User: The target is an HPr kinase/phosphorylase C-terminal domain-containing protein from Gammaproteobacteria.

Target sequence: MAVQPSFTTHHGVMMNIDGSGILIIGAAGIGKSSFALELLHLGHSLIADDVVEFSEIDNQIIAHCPTLSSGFLHSRELGLISIAPLFGESAFQQQHPLDYVVELQTATSSTVTLAPPALTYSVNGRVFPLLQLNLTTSASLYHRVISWIKMQTLAPNAETIFKQRQQTLMNSPSTK

Starting minibinder: HPLSPAERERAERRARRLTSDLRFLIFAREYIPPATFARQFRKLFRELRPLRPFLDAEDRRDYEVLERIYRELQ

Modelled complex:
């Protein structure tokens, strides 16, 4: 019988983005809380800032906010932000299931590849898709995150479409 | 005396939570009565101190700042 802890904790910011639970991770001071503030202005919801608590409930990994900081976001430039008064009652949630992980990073030493690797992140013994994003590129951080989330549930995905087209081309009578 | 994997995980989890709570107290300090801040900060730091070996690299760097504040609250 495996003994699983009732809670685990991870550094990061936990958001609800269009119904998807997103853990945002990255080095201290990299801009996780700033991105969270941007997401709040775009109409999304905060669960937890700085540290996120996770537990397993009904075969789901559920993110929770620590009690002391509940309902607040700390911005280095703006100070303490009270979420519900500024963004509305639905802008803060006590809990939400975890679905995906996004890691913010700077472009200090990136590998040059034709296709990004399929990355994962482990929470409470469960494995989740991980997207690593470079903050120094010109592409919108938000649009990259939203596109990637949609790609996770898209059917058929681009790889499937491409493979089917290659099979069709290889079976063409003109290829002799 | 070595801890079990579950005991280690609990210690790491608690250390991470305590460090986060102490950071929040610092961030909110100007909104907290000085005596209340000192009482809460000392309480949480005393609970954190024996857990120092279980801090990750990020929280270990903050530990030195937290310890300095604790000494100043003497």
């Amino acid at each position: 019988m495996a003994v699983q802890p009732s809670f685990t904790t991870h550094h990061g910011v936990m958001m609800n983005i269009d119904g998807s639970g997103i853990l945002i991770i990255g080095a201290a001071g990299i801009g996780k809380s700033s991105f969270a503030l941007e997401l709040l202005h775009l109409g999304h919801s905060l669960i937890a800032d700085d540290v996120v608590e996770f537990s397993e409930i009904d075969n789901q990994i559920i993110a929770h906010c620590p009690t002391l900081s509940s309902g607040f976001l700390h911005s280095r430039e703006l100070g303490l932000i009270s979420i519900a008064p500024l963004f509305g009652e639905s802008a803060f949630q006590q809990q939400h299931p975890l679905d995906y992980v996004v890691e913010l990073q700077t472009a200090t030493s990136s590998t040059v590849t034709l296709a990004p690797p399929a990355l994962t992140y482990s929470v409470n013994g469960r494995v989740f898709p991980l997207l690593q994003l470079n903050l120094t590129t010109s592409a919108s951080l938000y649009h990259r995150v939203i596109s990637w989330i949609k790609m996770q549930t898209l059917a058929p995905n681009a790889e499937t479409i491409f493979k089917q087209r290659q099979q069709t081309l290889m079976n063409s009578p003109s290829t002799k | 005396h070595p801890l079990s994997p579950a005991e280690r995980e609990r210690a790491e989890r608690r250390a991470r939570r305590l460090t986060s709570d102490l950071r929040f107290l610092i961030f909110a300090r100007e909104y907290i009565p000085p005596a209340t801040f000192a009482r809460q900060f000392r309480k949480l730091f005393r609970e954190l101190r024996p857990l120092r070996p279980f801090l990750d690299a990020e929280d270990r760097r903050d530990y030195e700042v937290l310890e300095r504040i604790y000494r100043e609250l003497q």

Expert: The structures here are computed, so every effect on binding is a prediction, not a measurement.

User: What does isoleucine in place of the binder's Ser20 do?

Expert: It is predicted to be harmful. Ser20, in the first helix, hydrogen-bonds to the target's Asp50 and rests against Val51. With isoleucine, no reliable binding arrangement emerges, perhaps because it adds bulk and lacks the hydroxyl.

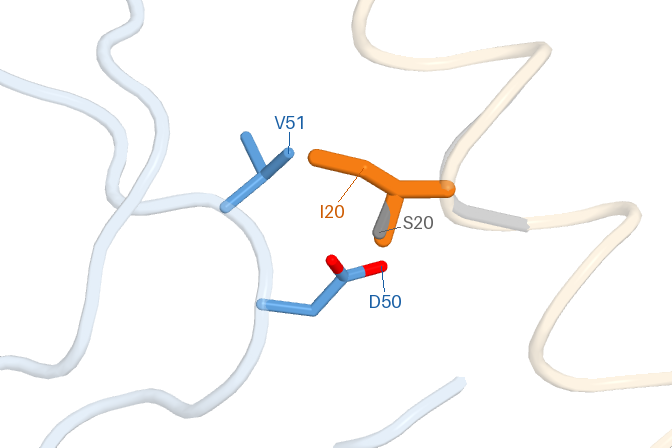
Isoleucine in place of Ser20, overlaid on the earlier pose near Asp50 and Val51, with the old side chain gray, the new one orange and target residues blue. Here and below, any dashes link polar atoms that lie close in one sampled model; the text follows the consensus of the predictions, so the two can differ.

User: And serine in place of Arg16, on the same helix?

Expert: The substitution is predicted to be harmless. Arginine hydrogen-bonds to the target's Thr9 and lies against Thr9, His10, His11 and Val51, whereas serine only grazes Thr9 and Val51. New contacts elsewhere, including a salt bridge from binder Arg13 to target Glu53, may compensate. Without a gain, the parent sequence stays.

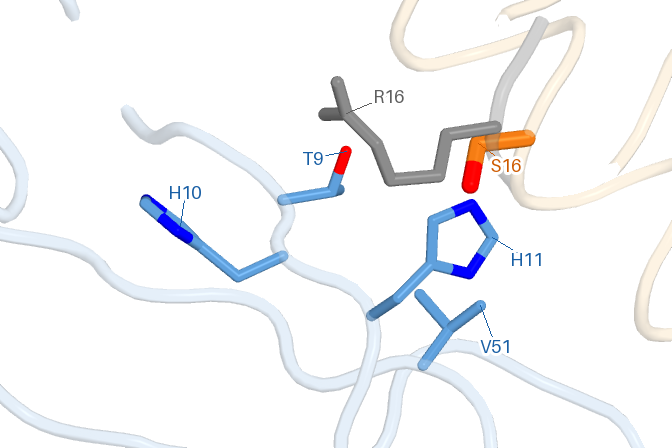
Serine in place of Arg16, with target Thr9, His10, His11 and Val51.

User: What about proline in place of the binder's Glu9?

Expert: No real change is predicted. Neither residue holds a steady contact with the target. Proline can disrupt a helix, but seems tolerated this early in the first one. Glu9 stays.

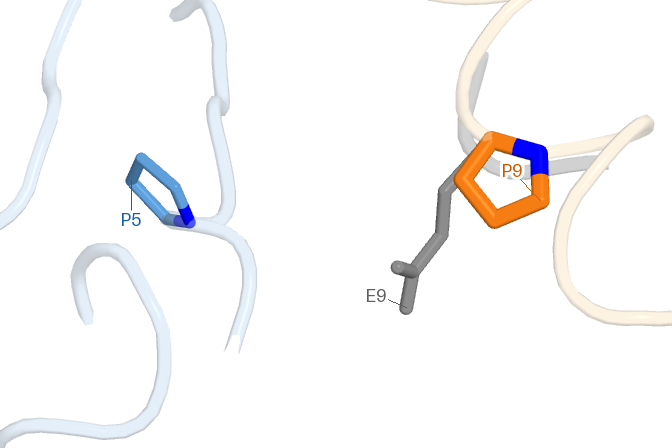
Proline in place of Glu9, with target Pro5.

User: How does arginine in place of Phe27 fare?

Expert: It is predicted to be very helpful. Phenylalanine, in the first helix, simply leans on the target's His74. Arginine keeps that contact, hydrogen-bonds to the histidine and forms a salt bridge with target Asp50. A long, positive side chain apparently suits this polar, acidic spot. Arg27 enters the parent sequence.

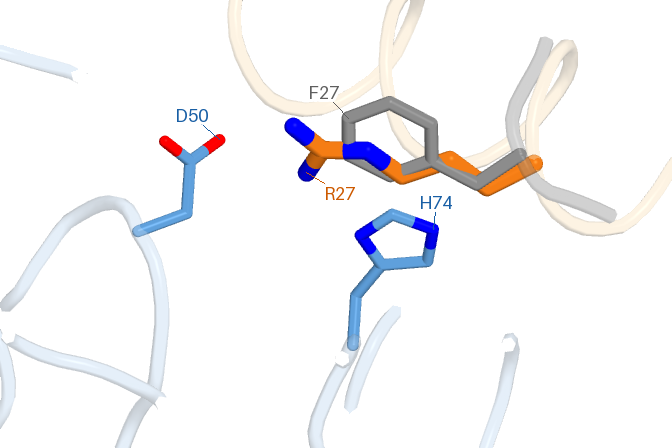
Arginine in place of Phe27, with target Asp50 and His74.

User: What happens with glutamate in place of Asp59, in the third helix?

Expert: This is predicted to be very harmful. Aspartate hydrogen-bonds to the target's His11, and with glutamate the binder has no dependable placement. The charge is unchanged, so the extra length may spoil the geometry.

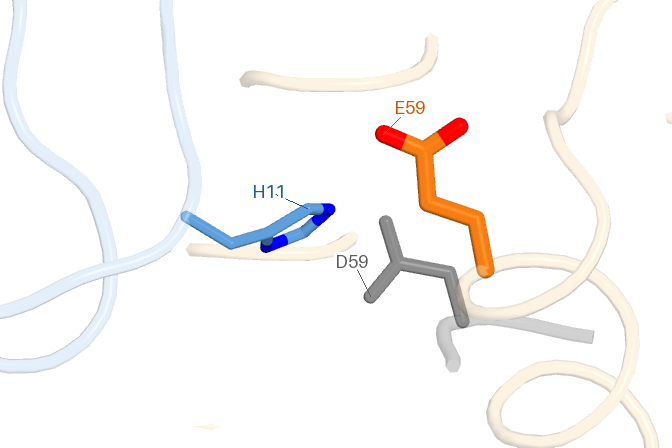
Glutamate in place of Asp59, with target His11.

User: And leucine in place of Phe24, in the first helix?

Expert: Leucine is predicted to be severely harmful. Phenylalanine nestles against the target's Leu68, Ser69, Phe72 and Leu80, a largely nonpolar patch. The variant's position is uncertain, suggesting that hydrophobicity cannot replace the broad, flat ring.

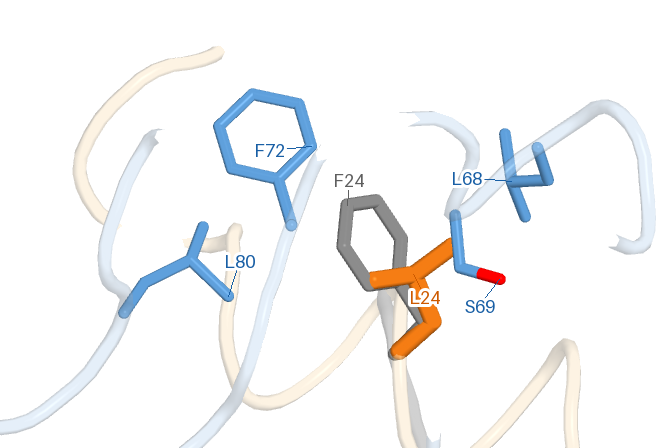
Leucine in place of Phe24, overlaid on the earlier pose with target Leu68, Ser69, Phe72 and Leu80.

User: What of glutamine in place of Asp56, in a binder loop?

Expert: A very harmful effect is predicted. Like Asp59, this aspartate hydrogen-bonds to the target's His11. Glutamine yields no trustworthy complex, and either its greater length or its missing charge could be responsible.

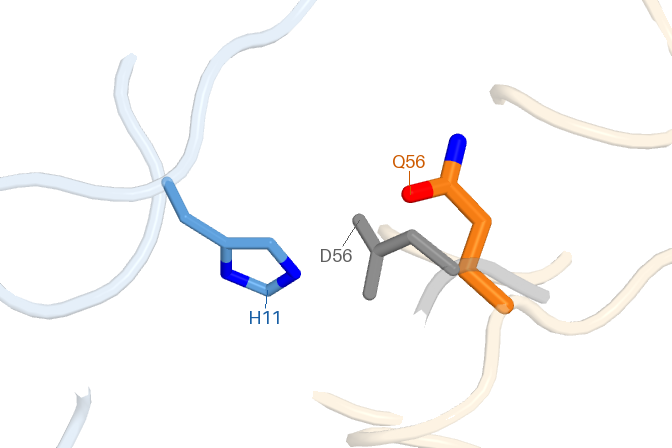
Glutamine in place of Asp56, with target His11.

User: Does aspartate in place of the binder's Glu9 matter?

Expert: It is predicted to be harmless, though no improvement, so it is not kept. Glutamate just brushes the target's Thr8, and aspartate its Pro5, consistent with a position on the fringe of the interface.

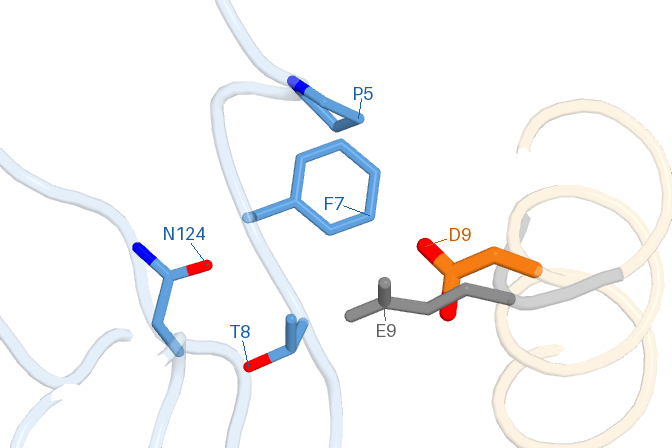
Aspartate in place of Glu9, with target Pro5, Phe7, Thr8 and Asn124.

User: What does this round's lysine in place of Arg23 do?

Expert: It is predicted to be highly harmful. Arg23 reaches from the first helix to form a salt bridge with the target's Asp50. Lysine keeps the charge, yet the binder finds no convincing fit. Arginine's reach and forked hydrogen-bonding tip probably matter.

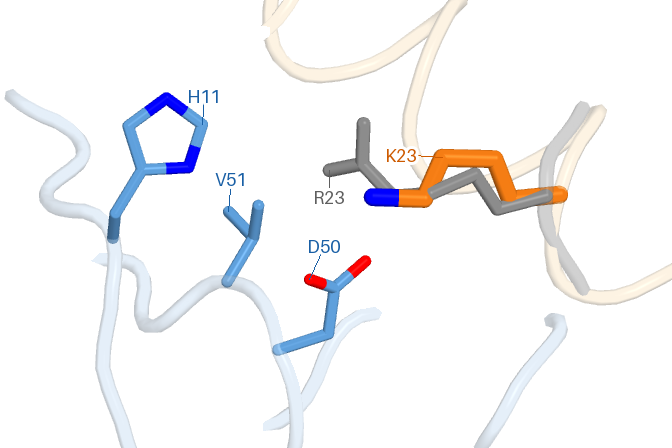
Lysine in place of Arg23, with target His11, Asp50 and Val51.

User: How about isoleucine in place of Arg16?

Expert: This one is predicted to be helpful. Isoleucine gives up the hydrogen bonds to target Thr9 and the contact with His10, but still sits against Thr9, His11 and Val51. An unfavorable approach of binder Glu58 to target Asp50 also disappears, though serine removed that too without a gain. Compact nonpolar packing is the likelier explanation. The parent sequence now carries Ile16.

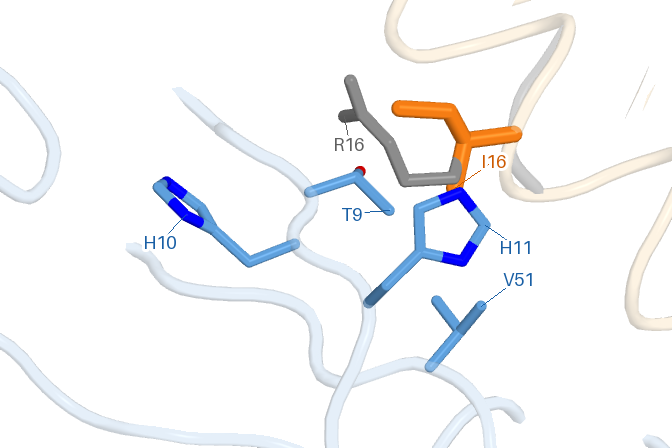
Isoleucine in place of Arg16, with target Thr9, His10, His11 and Val51.

User: And phenylalanine in place of Tyr31?

Expert: The predicted effect is neutral. Either ring, late in the first helix, rests on the target's Leu80, so the hydroxyl appears dispensable. Tyr31 remains.

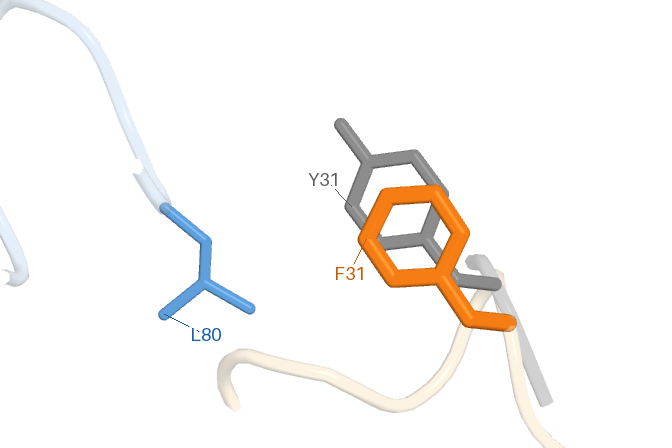
Phenylalanine in place of Tyr31, with target Leu80.

User: What comes of serine in place of Arg13, in the first helix?

Expert: Serine is predicted to be helpful. Arginine lies along the target's Phe7, Thr8 and Thr9, hydrogen-bonding to the Phe7 backbone. Serine leaves Phe7 but stays against both threonines and bonds to the Thr9 backbone, which may anchor the helix better to this strand. Ser13 joins the parent sequence.

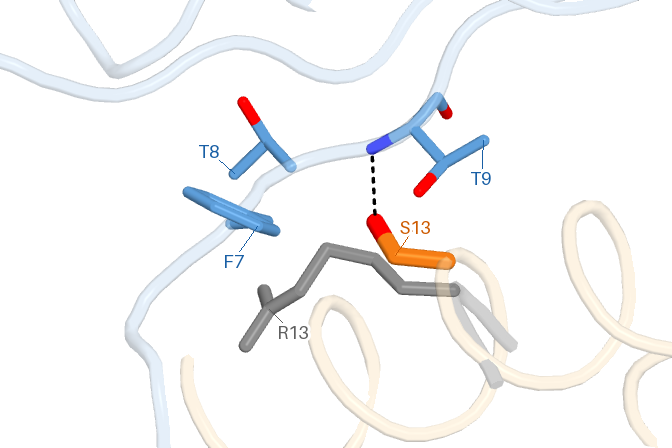
Serine in place of Arg13, with target Phe7, Thr8 and Thr9.

User: What about glutamate in place of Phe24?

Expert: The prediction is that it is very harmful. The ring that covered the target's Leu68, Ser69, Phe72 and Leu80 is gone, and no credible pose remains. A negative charge is probably unwelcome on this greasy patch near target Asp49 and Asp50.

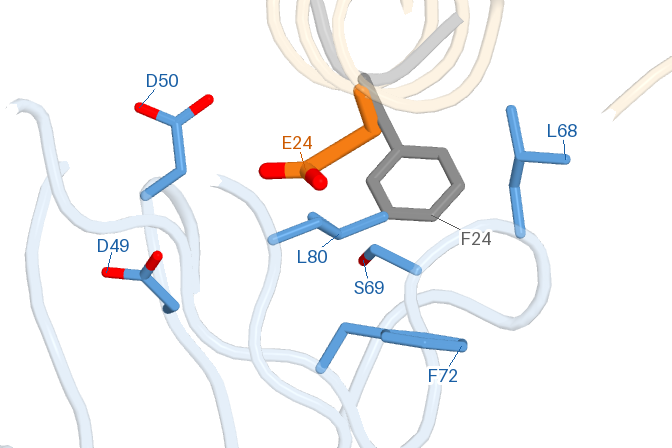
Glutamate in place of Phe24, overlaid on the earlier pose with target Asp49, Asp50, Leu68, Ser69, Phe72 and Leu80.

User: And histidine in place of Ser13?

Expert: Histidine is predicted to be harmless. Like serine, it touches the target's Thr8 and Thr9 and hydrogen-bonds to the Thr9 backbone, so that bond seems to matter more than small size. The parent sequence keeps serine.

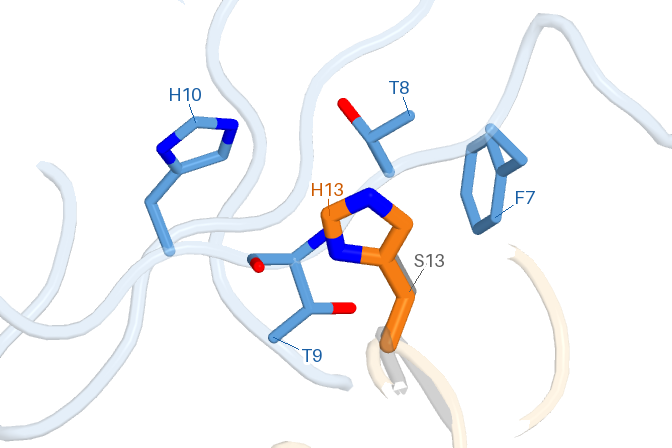
Histidine in place of Ser13, with target Phe7, Thr8, Thr9 and His10.

User: How does glutamine in place of Phe24 turn out?

Expert: It is predicted to be strongly harmful. Of the ring's partners on the target, glutamine retains only Leu68. The binder shifts: its Arg17 loses target Glu53 and Pro66, while its Glu9 picks up His10, Val123 and Asn124. This suggests that the ring helps seat the whole helix.

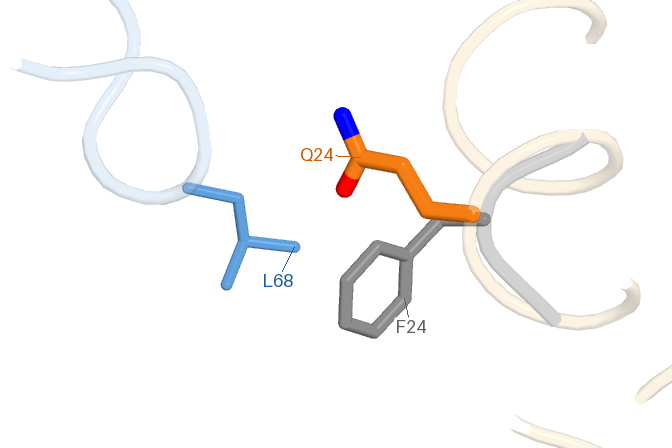
Glutamine in place of Phe24, with target Leu68 and the old binder overlaid on the new pose.

User: What does glutamate in place of Ser13 do?

Expert: For this substitution, a very harmful result is predicted. Glutamate touches and hydrogen-bonds to the target's Thr8, but loses Thr9 and the backbone bond. Its carboxylate cannot donate a hydrogen bond as serine, histidine and arginine can, which may explain the drop.

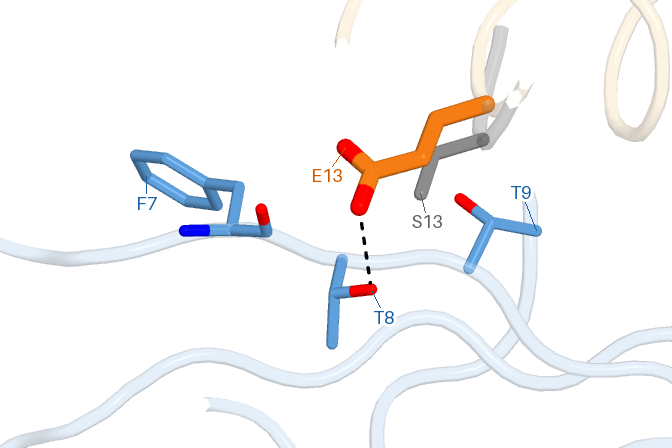
Glutamate in place of Ser13, with target Phe7, Thr8 and Thr9.

User: And tyrosine in place of Phe24?

Expert: Tyrosine is predicted to be harmful, though less so than the other replacements here. It keeps the target's Ser69 and Leu80, touches Asp50, and hydrogen-bonds to Asp49 and the His74 backbone, but leaves Leu68 and Phe72. Binder Tyr31 also loses Leu80, while Glu58 gains a bond to the target's Ala28 backbone. The new polar contacts apparently fail to repay the lost packing, and Phe24 stays.

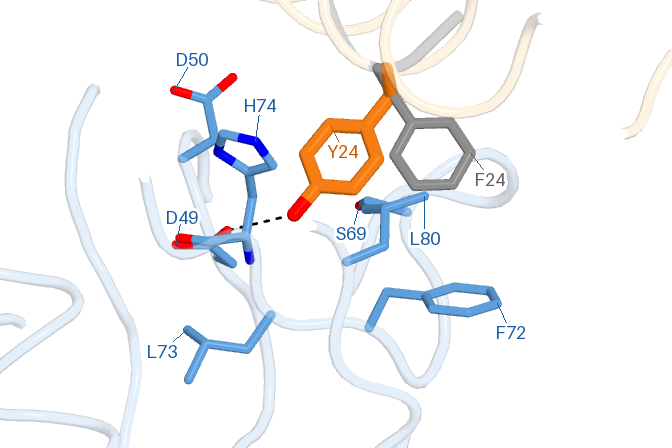
Tyrosine in place of Phe24, with target Asp49, Asp50, Ser69, Phe72, Leu73, His74 and Leu80.

User: Which design comes out best overall?

Expert: The one carrying Ser13, Ile16 and Arg27. It is predicted to bind far better than the starting design, with a confidently modeled interface.

Final sequence: HPLSPAERERAESRAIRLTSDLRFLIRAREYIPPATFARQFRKLFRELRPLRPFLDAEDRRDYEVLERIYRELQ

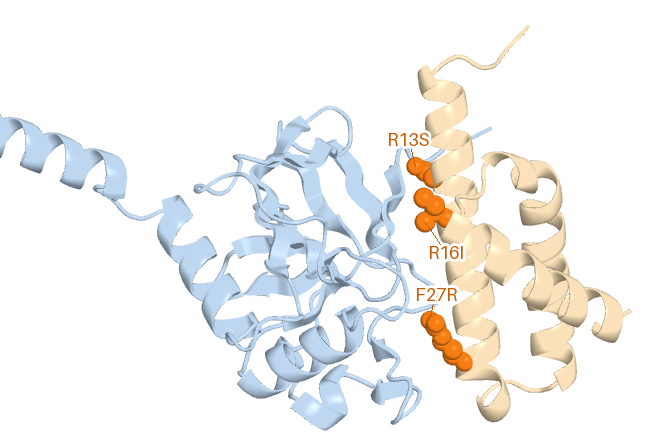
The final complex, with the target pale blue, the binder pale orange and the side chains that differ from the start as orange spheres.

User: What does this target want from a binder?

Expert: The predictions favor phenylalanine at binder position 24, covering the target's Leu68, Phe72 and Leu80, with Ser20, Arg23 and Arg27 gathered around the target's Asp50. They also favor short, acidic side chains at 56 and 59 for the target's His11. Along the target's Thr9 strand, they prefer compact, nonpolar isoleucine at 16, and serine or histidine at 13 to bond with the backbone. Binder position 9 is tolerant, and either ring serves at 31.

The predictions argue against glutamate at 13, isoleucine at 20, glutamine at 56, and smaller or more polar residues at 24. Even swaps that preserve charge, such as lysine at 23 or glutamate at 59, are expected to weaken binding sharply.